Student: How does a nanobody hold a surface where oily and aromatic side chains, which favor burial, sit beside charges that need water or a polar partner? That is the problem at this site on a response regulatory domain-containing protein from Xanthocytophaga.

The target sequence is: MNLLLSLRIGALIPQYYQNSTLDLIRKEAKDLIIYDCDNHSDSIIISYAADLLEKSAKAAIIIEMEQEQEVAFPLGQLRLLFTKLIQHTTKILVFTVGTHPAANHILQALPATIQFHNLDNPKQVKQILSFLDRINEQ

The starting nanobody is: QVQLVESGGGLVQPGGSLRLSCAASRSLSDFLSMGWYRQAPGKERESVASHFFDGKILYADSVKGRFTISRDNAKNTVYLQMNSLKPEDTAVYYCTTYDRDTGRFSWGQGTQVTVSS

Folding the sequences together gives this model.
Amino acid sequence: MNLLLSLRIGALIPQYYQNSTLDLIRKEAKDLIIYDCDNHSDSIIISYAADLLEKSAKAAIIIEMEQEQEVAFPLGQLRLLFTKLIQHTTKILVFTVGTHPAANHILQALPATIQFHNLDNPKQVKQILSFLDRINEQ
Amino acid sequence: QVQLVESGGGLVQPGGSLRLSCAASRSLSDFLSMGWYRQAPGKERESVASHFFDGKILYADSVKGRFTISRDNAKNTVYLQMNSLKPEDTAVYYCTTYDRDTGRFSWGQGTQVTVSS
């Protein structure tokens, strides 16, 4: 199974994990598993994300980090998930929006990351889906 | 969207049992997860148990061994069997779903569980 894992790091607990790019991906790739976590997620949410990552054939990881704060928000239990990303480098591609000191330190260990300025553009959908659909190129 | 209807809450003595039910208005196969959260007065909501689409079941450490989540796909219903209840289990229990097509969490109105002697 292929996975899209959407991670958010910010000051407040998100009420919704929606944006125009994720909505388009949900419409275009119904066989794709999409799962959302944030830096306020509890252990059940994070544990399942790690399980999905382990079971996936390919995983696209979108990390949205609030950019206007000089003091970084705690990663919370996402730290455990970031450790798992390092263990799966051959099957993941990470897309980032914004920066976060502790997350960037961990992300520097990854061989491939793509930085976006925002998540509101159909070209981003193509990039993410192109990575996830490479199984059909054989 | 989904409608979630909880039932089965009530007043019970410590050591007692209750079974909560949550009927969904749609097939359970539409959801990545269904589960239970609880919120006690003056506390933050916490996950209790979740049943994921691939059959994985996860529990909070505070309820492991005492609570059991299950589902009946034919009835579009998720259950929480609560045994060996303690006063600290007193809370409003919410049924929750995570819709794979919309990325939206949905919540029922909640059912009160009160454990007191």

Tutor: It has to match shape and polarity together. Every structure and binding effect here is computed, not measured. Numbering runs sequentially along each chain, without an antibody scheme. Mutations are always in the binder, and each trial is compared with the current lead, initially the starting design.

Student: Is L58I likely to harm binding?

Tutor: Yes, it is predicted to be very harmful. In CDR2, the binder's L58 rests against the target's helical residues I44, S47 and Y48. With isoleucine, no reliable bound arrangement emerges. Branching closer to the backbone may fit poorly in this particular design.

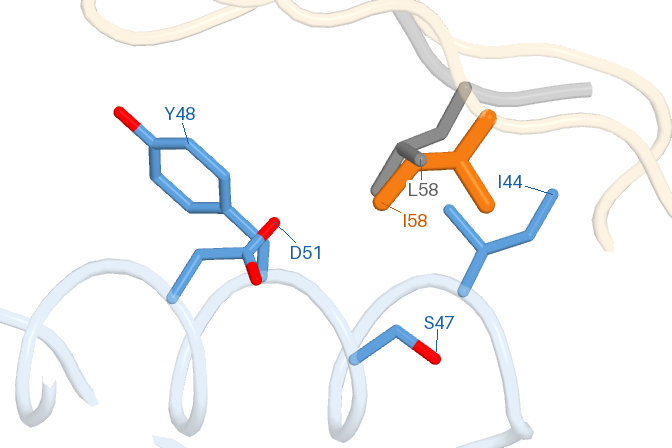
L58I beside target I44, S47, Y48 and D51, with the old side chain gray, the new one orange and target residues blue. The close-ups each come from a single predicted structure, whose polar contacts are dashed; the text goes by what most predictions agree on, which may be fewer bonds.

Student: What's the binding outcome of L58E, Y98V and D101R together?

Tutor: A large predicted reduction, with no dependable placement of the binder. Glutamate brings charge to a largely hydrophobic contact, while valine removes the CDR3 tyrosine that hydrogen-bonds to target D36. Arginine reverses a charge near target R26. Any of these could contribute.

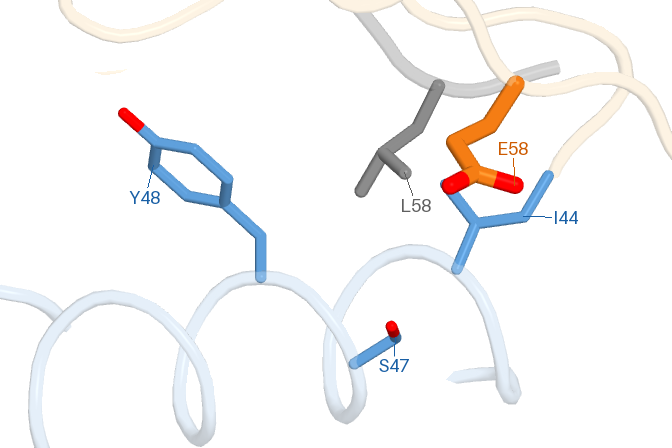
L58E with target I44, S47 and Y48.

Student: Would F52Y with L58I strengthen the binder's grip?

Tutor: No, the modelled grip weakens. F52 in CDR2 lies against target I44 and Y48, whereas tyrosine keeps only Y48. Binder I58 retains leucine's partners, but binder F105 loses target Y17. The added hydroxyl may be awkward beside a hydrophobic patch, though its effect isn't isolated.

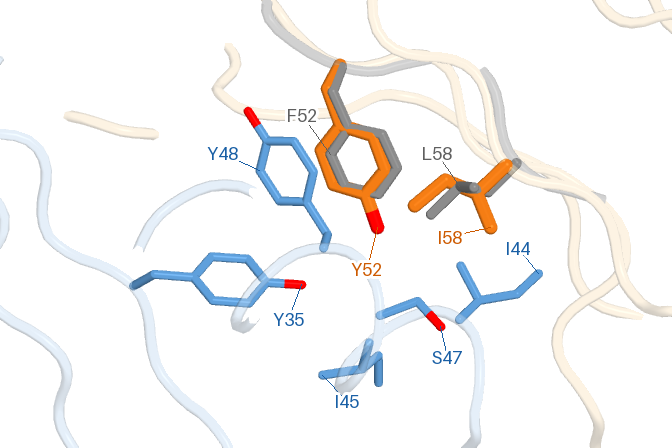
F52Y and L58I among target Y35, I44, I45, S47 and Y48.

Student: Would a variant with F52M and R104T outcompete the current lead?

Tutor: No, it is expected to lose badly, and its docking is uncertain. Methionine replaces the ring against target I44 and Y48, and threonine shortens the CDR3 side chain lying on target Y16. Both plausibly sacrifice packing surface.

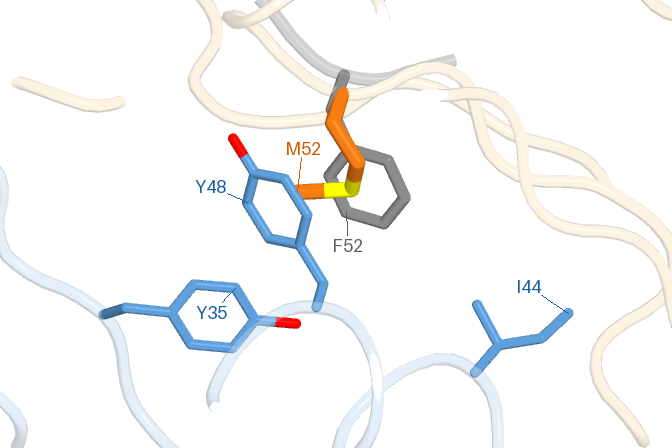
F52M laid onto the earlier design's pose, near target Y35, I44 and Y48.

Student: Is combining D30S, F53I and L58E an upgrade?

Tutor: No, it's a steep predicted downgrade, without a convincing complex. Binder D30 in CDR1 has no consistent partner, but binder F53 touches target I33 and Y48. Losing that ring, or putting glutamate against the target helix, could be responsible.

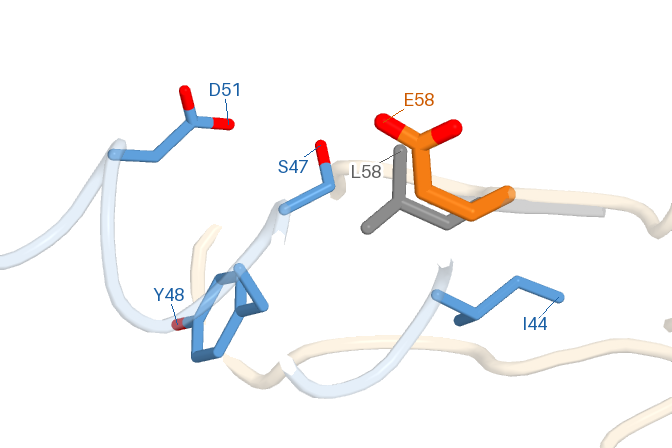
L58E near target I44, S47, Y48 and D51.

Student: Does R104K leave affinity intact?

Tutor: Predicted affinity actually increases, so this becomes the current lead. Lysine lies against target Y16 as arginine does, keeping the positive charge with a smaller end group. The contacts don't explain the gain.

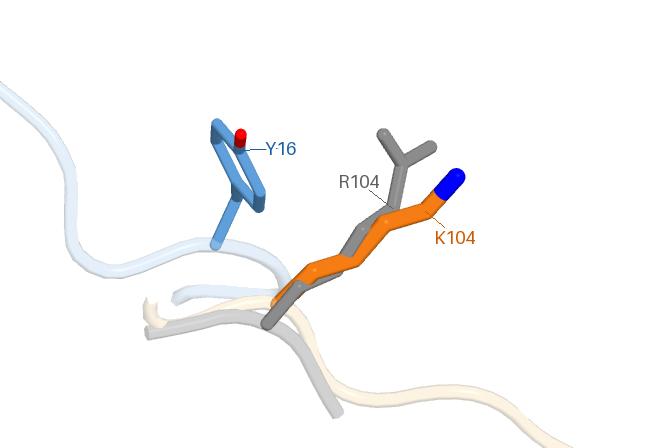
R104K beside target Y16.

Student: Is F53M likely to be harmful?

Tutor: Yes, the prediction is weaker binding. In the current lead, F53 of CDR2 meets I33 on a target strand, while methionine finds no lasting partner. Binder Y98 gains packing against target D36, and binder G103 a backbone hydrogen bond with target Y17, but these apparently don't compensate. A rigid ring may hold this spot better than a flexible chain.

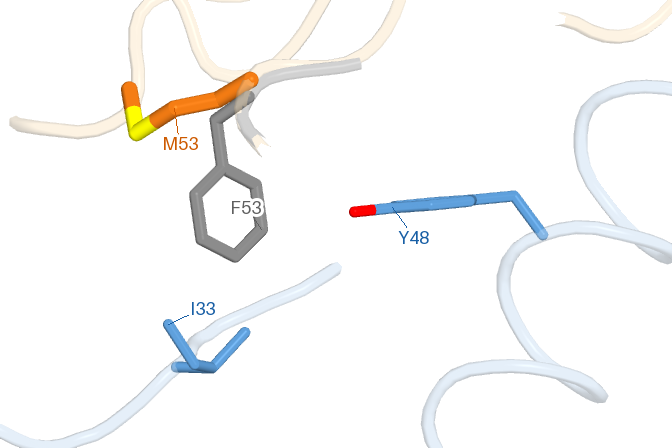
F53M with target I33 and Y48.

Student: What comes of K56H, Y59I and Y98K?

Tutor: A sharp reduction in computed binding, with no settled pose. Binder K56 lies along target Y48 and forms a salt bridge with target D51, which the shorter, mostly neutral histidine is unlikely to reproduce. Binder Y59 only grazes target I44, while binder Y98 hydrogen-bonds to target D36. The three effects can't be separated.

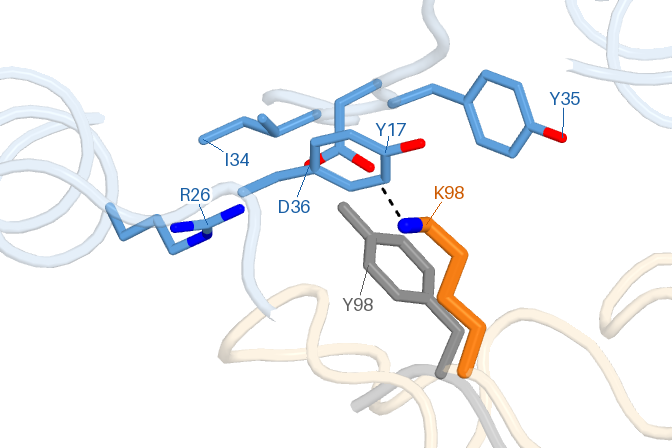
Y98K amid target Y17, R26, I34, Y35 and D36.

Student: Would L58F with G103S tighten the grip?

Tutor: No, the predicted grip is far weaker, and the binder has no clear placement. Phenylalanine may crowd leucine's space against target I44, S47 and Y48. Binder G103 only brushes target Y16, Y17 and R26, but serine could restrict the shape of CDR3.

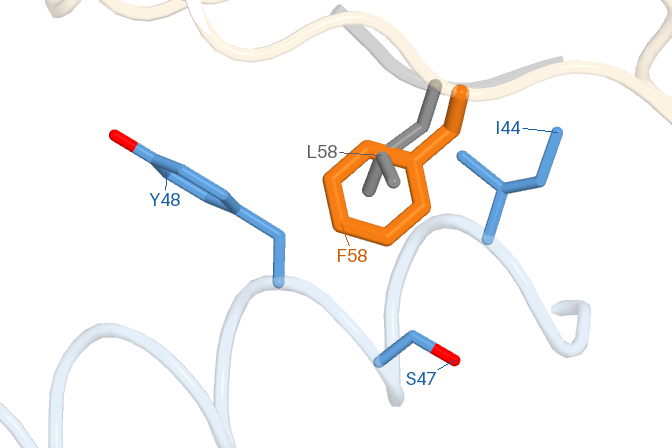
L58F beside target I44, S47 and Y48.

Student: Would a variant with L32M and F53Y outcompete the current lead?

Tutor: Yes, it is predicted to, and both mutations carry forward alongside R104K. Binder residue 32, in CDR1, shifts its packing from target Y35 to Y48, and binder Y53 preserves the ring contact with target I33. Methionine's flexibility or tyrosine's more polar edge might help, but neither can take sole credit.

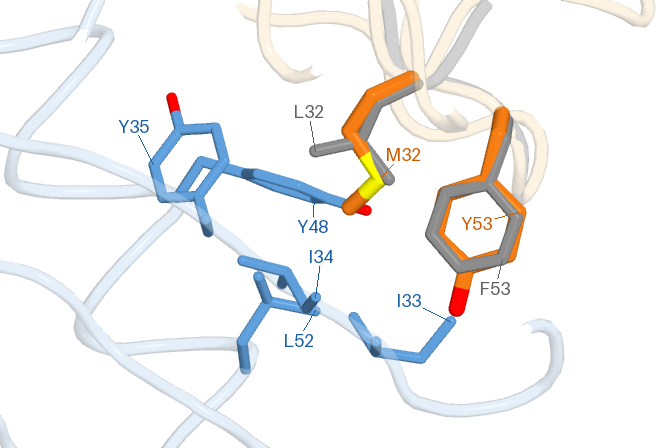
L32M and F53Y among target I33, I34, Y35, Y48 and L52.

Student: Is L58Q plus Y98E an upgrade for binding?

Tutor: No, it's a major computed downgrade, leaving no trustworthy pose. Glutamine puts a polar amide where leucine meets the target helix. Glutamate removes a ring that now rests on target Y35 and hydrogen-bonds to target D36, and it may also repel that aspartate.

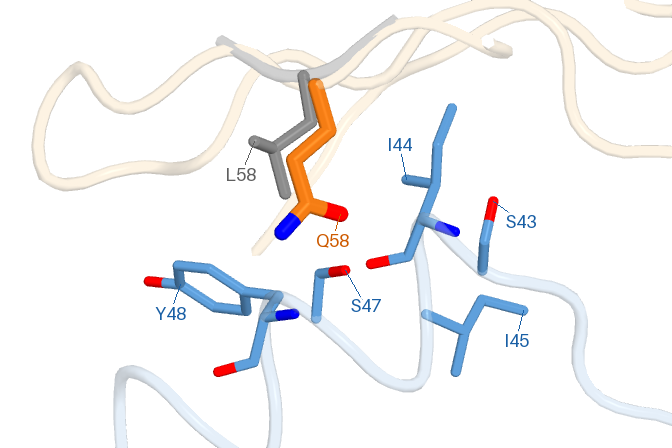
L58Q overlaid on the earlier design's pose, with target S43, I44, I45, S47 and Y48.

Student: Does D54V preserve affinity?

Tutor: No, expected affinity drops steeply, and the complex becomes uncertain. D54 in CDR2 packs against and hydrogen-bonds to target Y48, and forms a salt bridge with target K55. Valine's side chain can make neither polar interaction. Their value seems to outweigh any repulsion between the aspartate and nearby target D51.

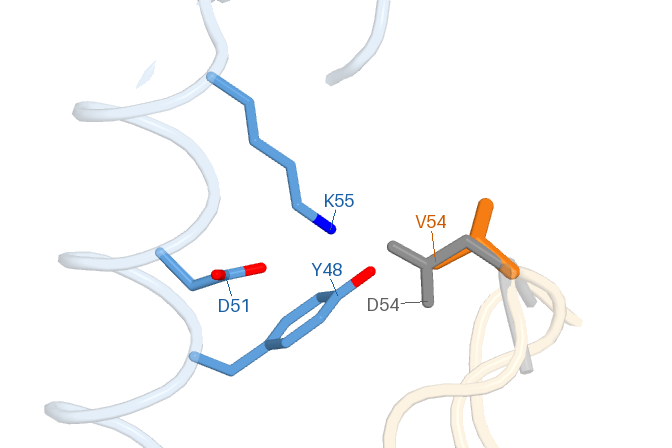
D54V placed on the earlier design's pose, beside target Y48, D51 and K55.

Student: Are L58I, Y98K and T102K together likely to harm binding?

Tutor: No, they are predicted to be beneficial, and all three join the current lead. Binder I58 keeps target I44, S47 and Y48, while binder K98 lies on target Y35 and hydrogen-bonds to the backbone of target D36. Where binder T102 merely skims target R26, K102 makes a backbone-to-backbone hydrogen bond with target Y17 and leans on target Q18. In the framework, binder Y37 gains a hydrogen bond and packing with target D42, and binder S47 trades a backbone hydrogen bond to D42 for packing.

L58I and Y98K both appear in earlier losing variants, so context seems to matter. The new contacts at binder position 102 may support them, but no trial tests T102K alone.

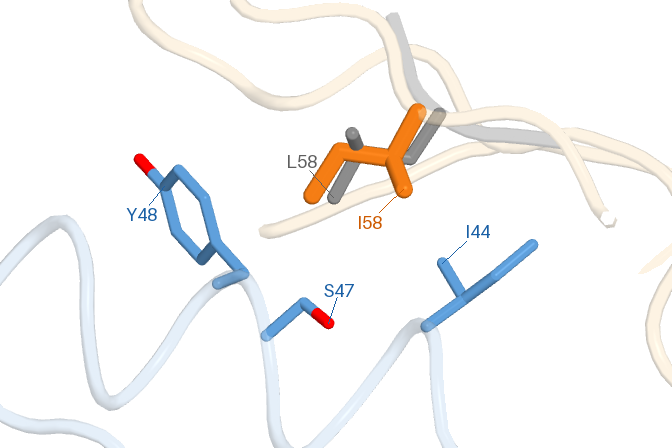
L58I with target I44, S47 and Y48.

Student: What's the binding outcome of F52P?

Tutor: A severe predicted reduction, with no well-defined binding mode. Proline removes the aromatic surface against target I44 and Y48. It also constrains the backbone, which could distort CDR2.

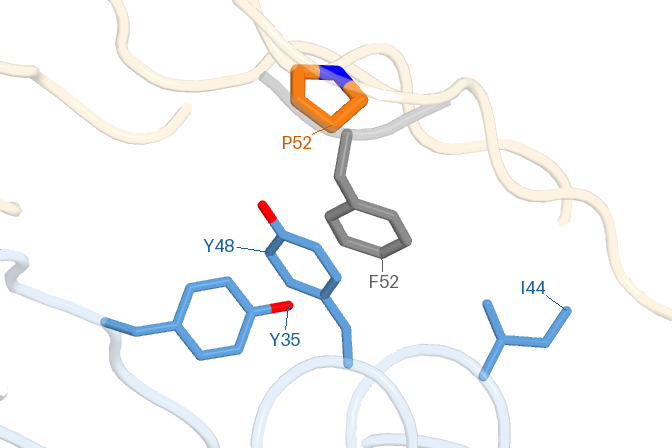
F52P near target Y35, I44 and Y48.

Student: Would K98W strengthen the hold on the target?

Tutor: No, the modelled hold is much weaker. Tryptophan makes only glancing contact with lysine's partners, target Y35 and D36. Other contacts go too: binder Y53 with target Y48, binder K102 with target Q18, and binder D101's backbone hydrogen bond to target R26. Such scattered losses suggest that the bulky ring shifts the interface.

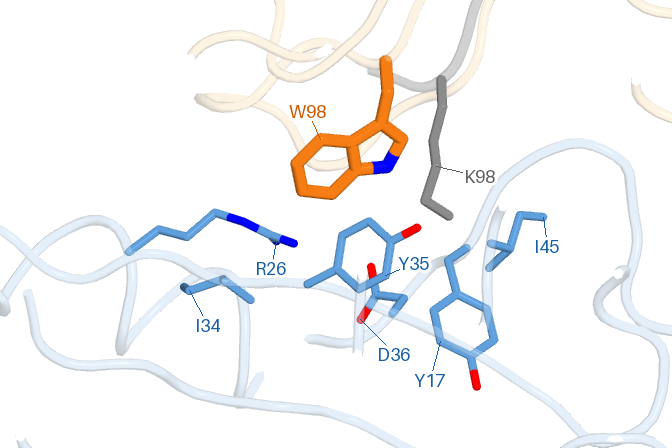
K98W amid target Y17, R26, I34, Y35, D36 and I45.

Student: Would a variant with Y53Q and F105Y beat the current lead for the target?

Tutor: No, it is expected to lose by a wide margin. Glutamine gives up tyrosine's packing on target I33 and Y48. Binder F105 now sits against target I45, but Y105 scarcely reaches it or target Y17. Binder K98 swaps its hydrogen bond to target D36's backbone for a salt bridge, binder F52 gains target Y35, and binder K56 loses packing on target D51. The new contacts apparently can't repay the losses.

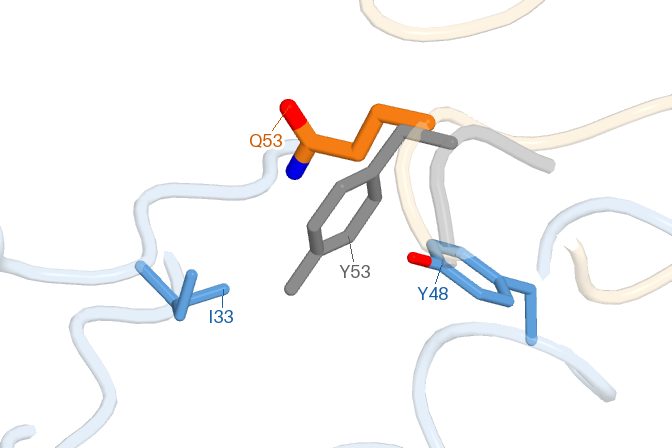
Y53Q beside target I33 and Y48.

Student: Which design comes out best overall?

Tutor: The one carrying L32M, F53Y, L58I, Y98K, T102K and R104K. Its predicted binding is far better than the starting design's, and its interface is modelled with confidence, here with binder M32 against target Y35.

Its sequence is: QVQLVESGGGLVQPGGSLRLSCAASRSLSDFMSMGWYRQAPGKERESVASHFYDGKIIYADSVKGRFTISRDNAKNTVYLQMNSLKPEDTAVYYCTTKDRDKGKFSWGQGTQVTVSS

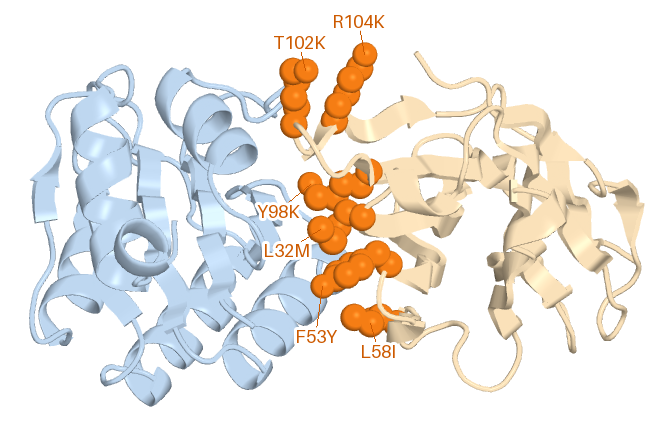
The final complex, with the target pale blue, the binder pale orange and side chains that differ from the start as orange spheres.

Student: So what does this target want from a binder?

Tutor: The predictions favor a CDR2 that covers target I33, I44 and Y48, using phenylalanine at binder position 52, an aromatic ring at 53, and leucine or, depending on context, isoleucine at 58. Beside that patch they favor complementary charges, with binder D54 facing target K55 and binder K56 facing target D51.

In CDR3, they favor lysine at 104 against target Y16 and, as part of a combination, lysines at 98 and 102, where hydrogen bonds reach the target backbone. Binder F105 on target I45, and framework Y37 and S47 around target D42, extend the modelled interface.

Single mutations argue against proline at binder position 52, methionine at 53, valine at 54 and tryptophan at 98. Polar, charged or aromatic residues at 58 also look unfavorable, though that evidence comes only from combinations. Overall, the predictions favor keeping the hydrophobic patch snugly covered and the charges at its rim paired.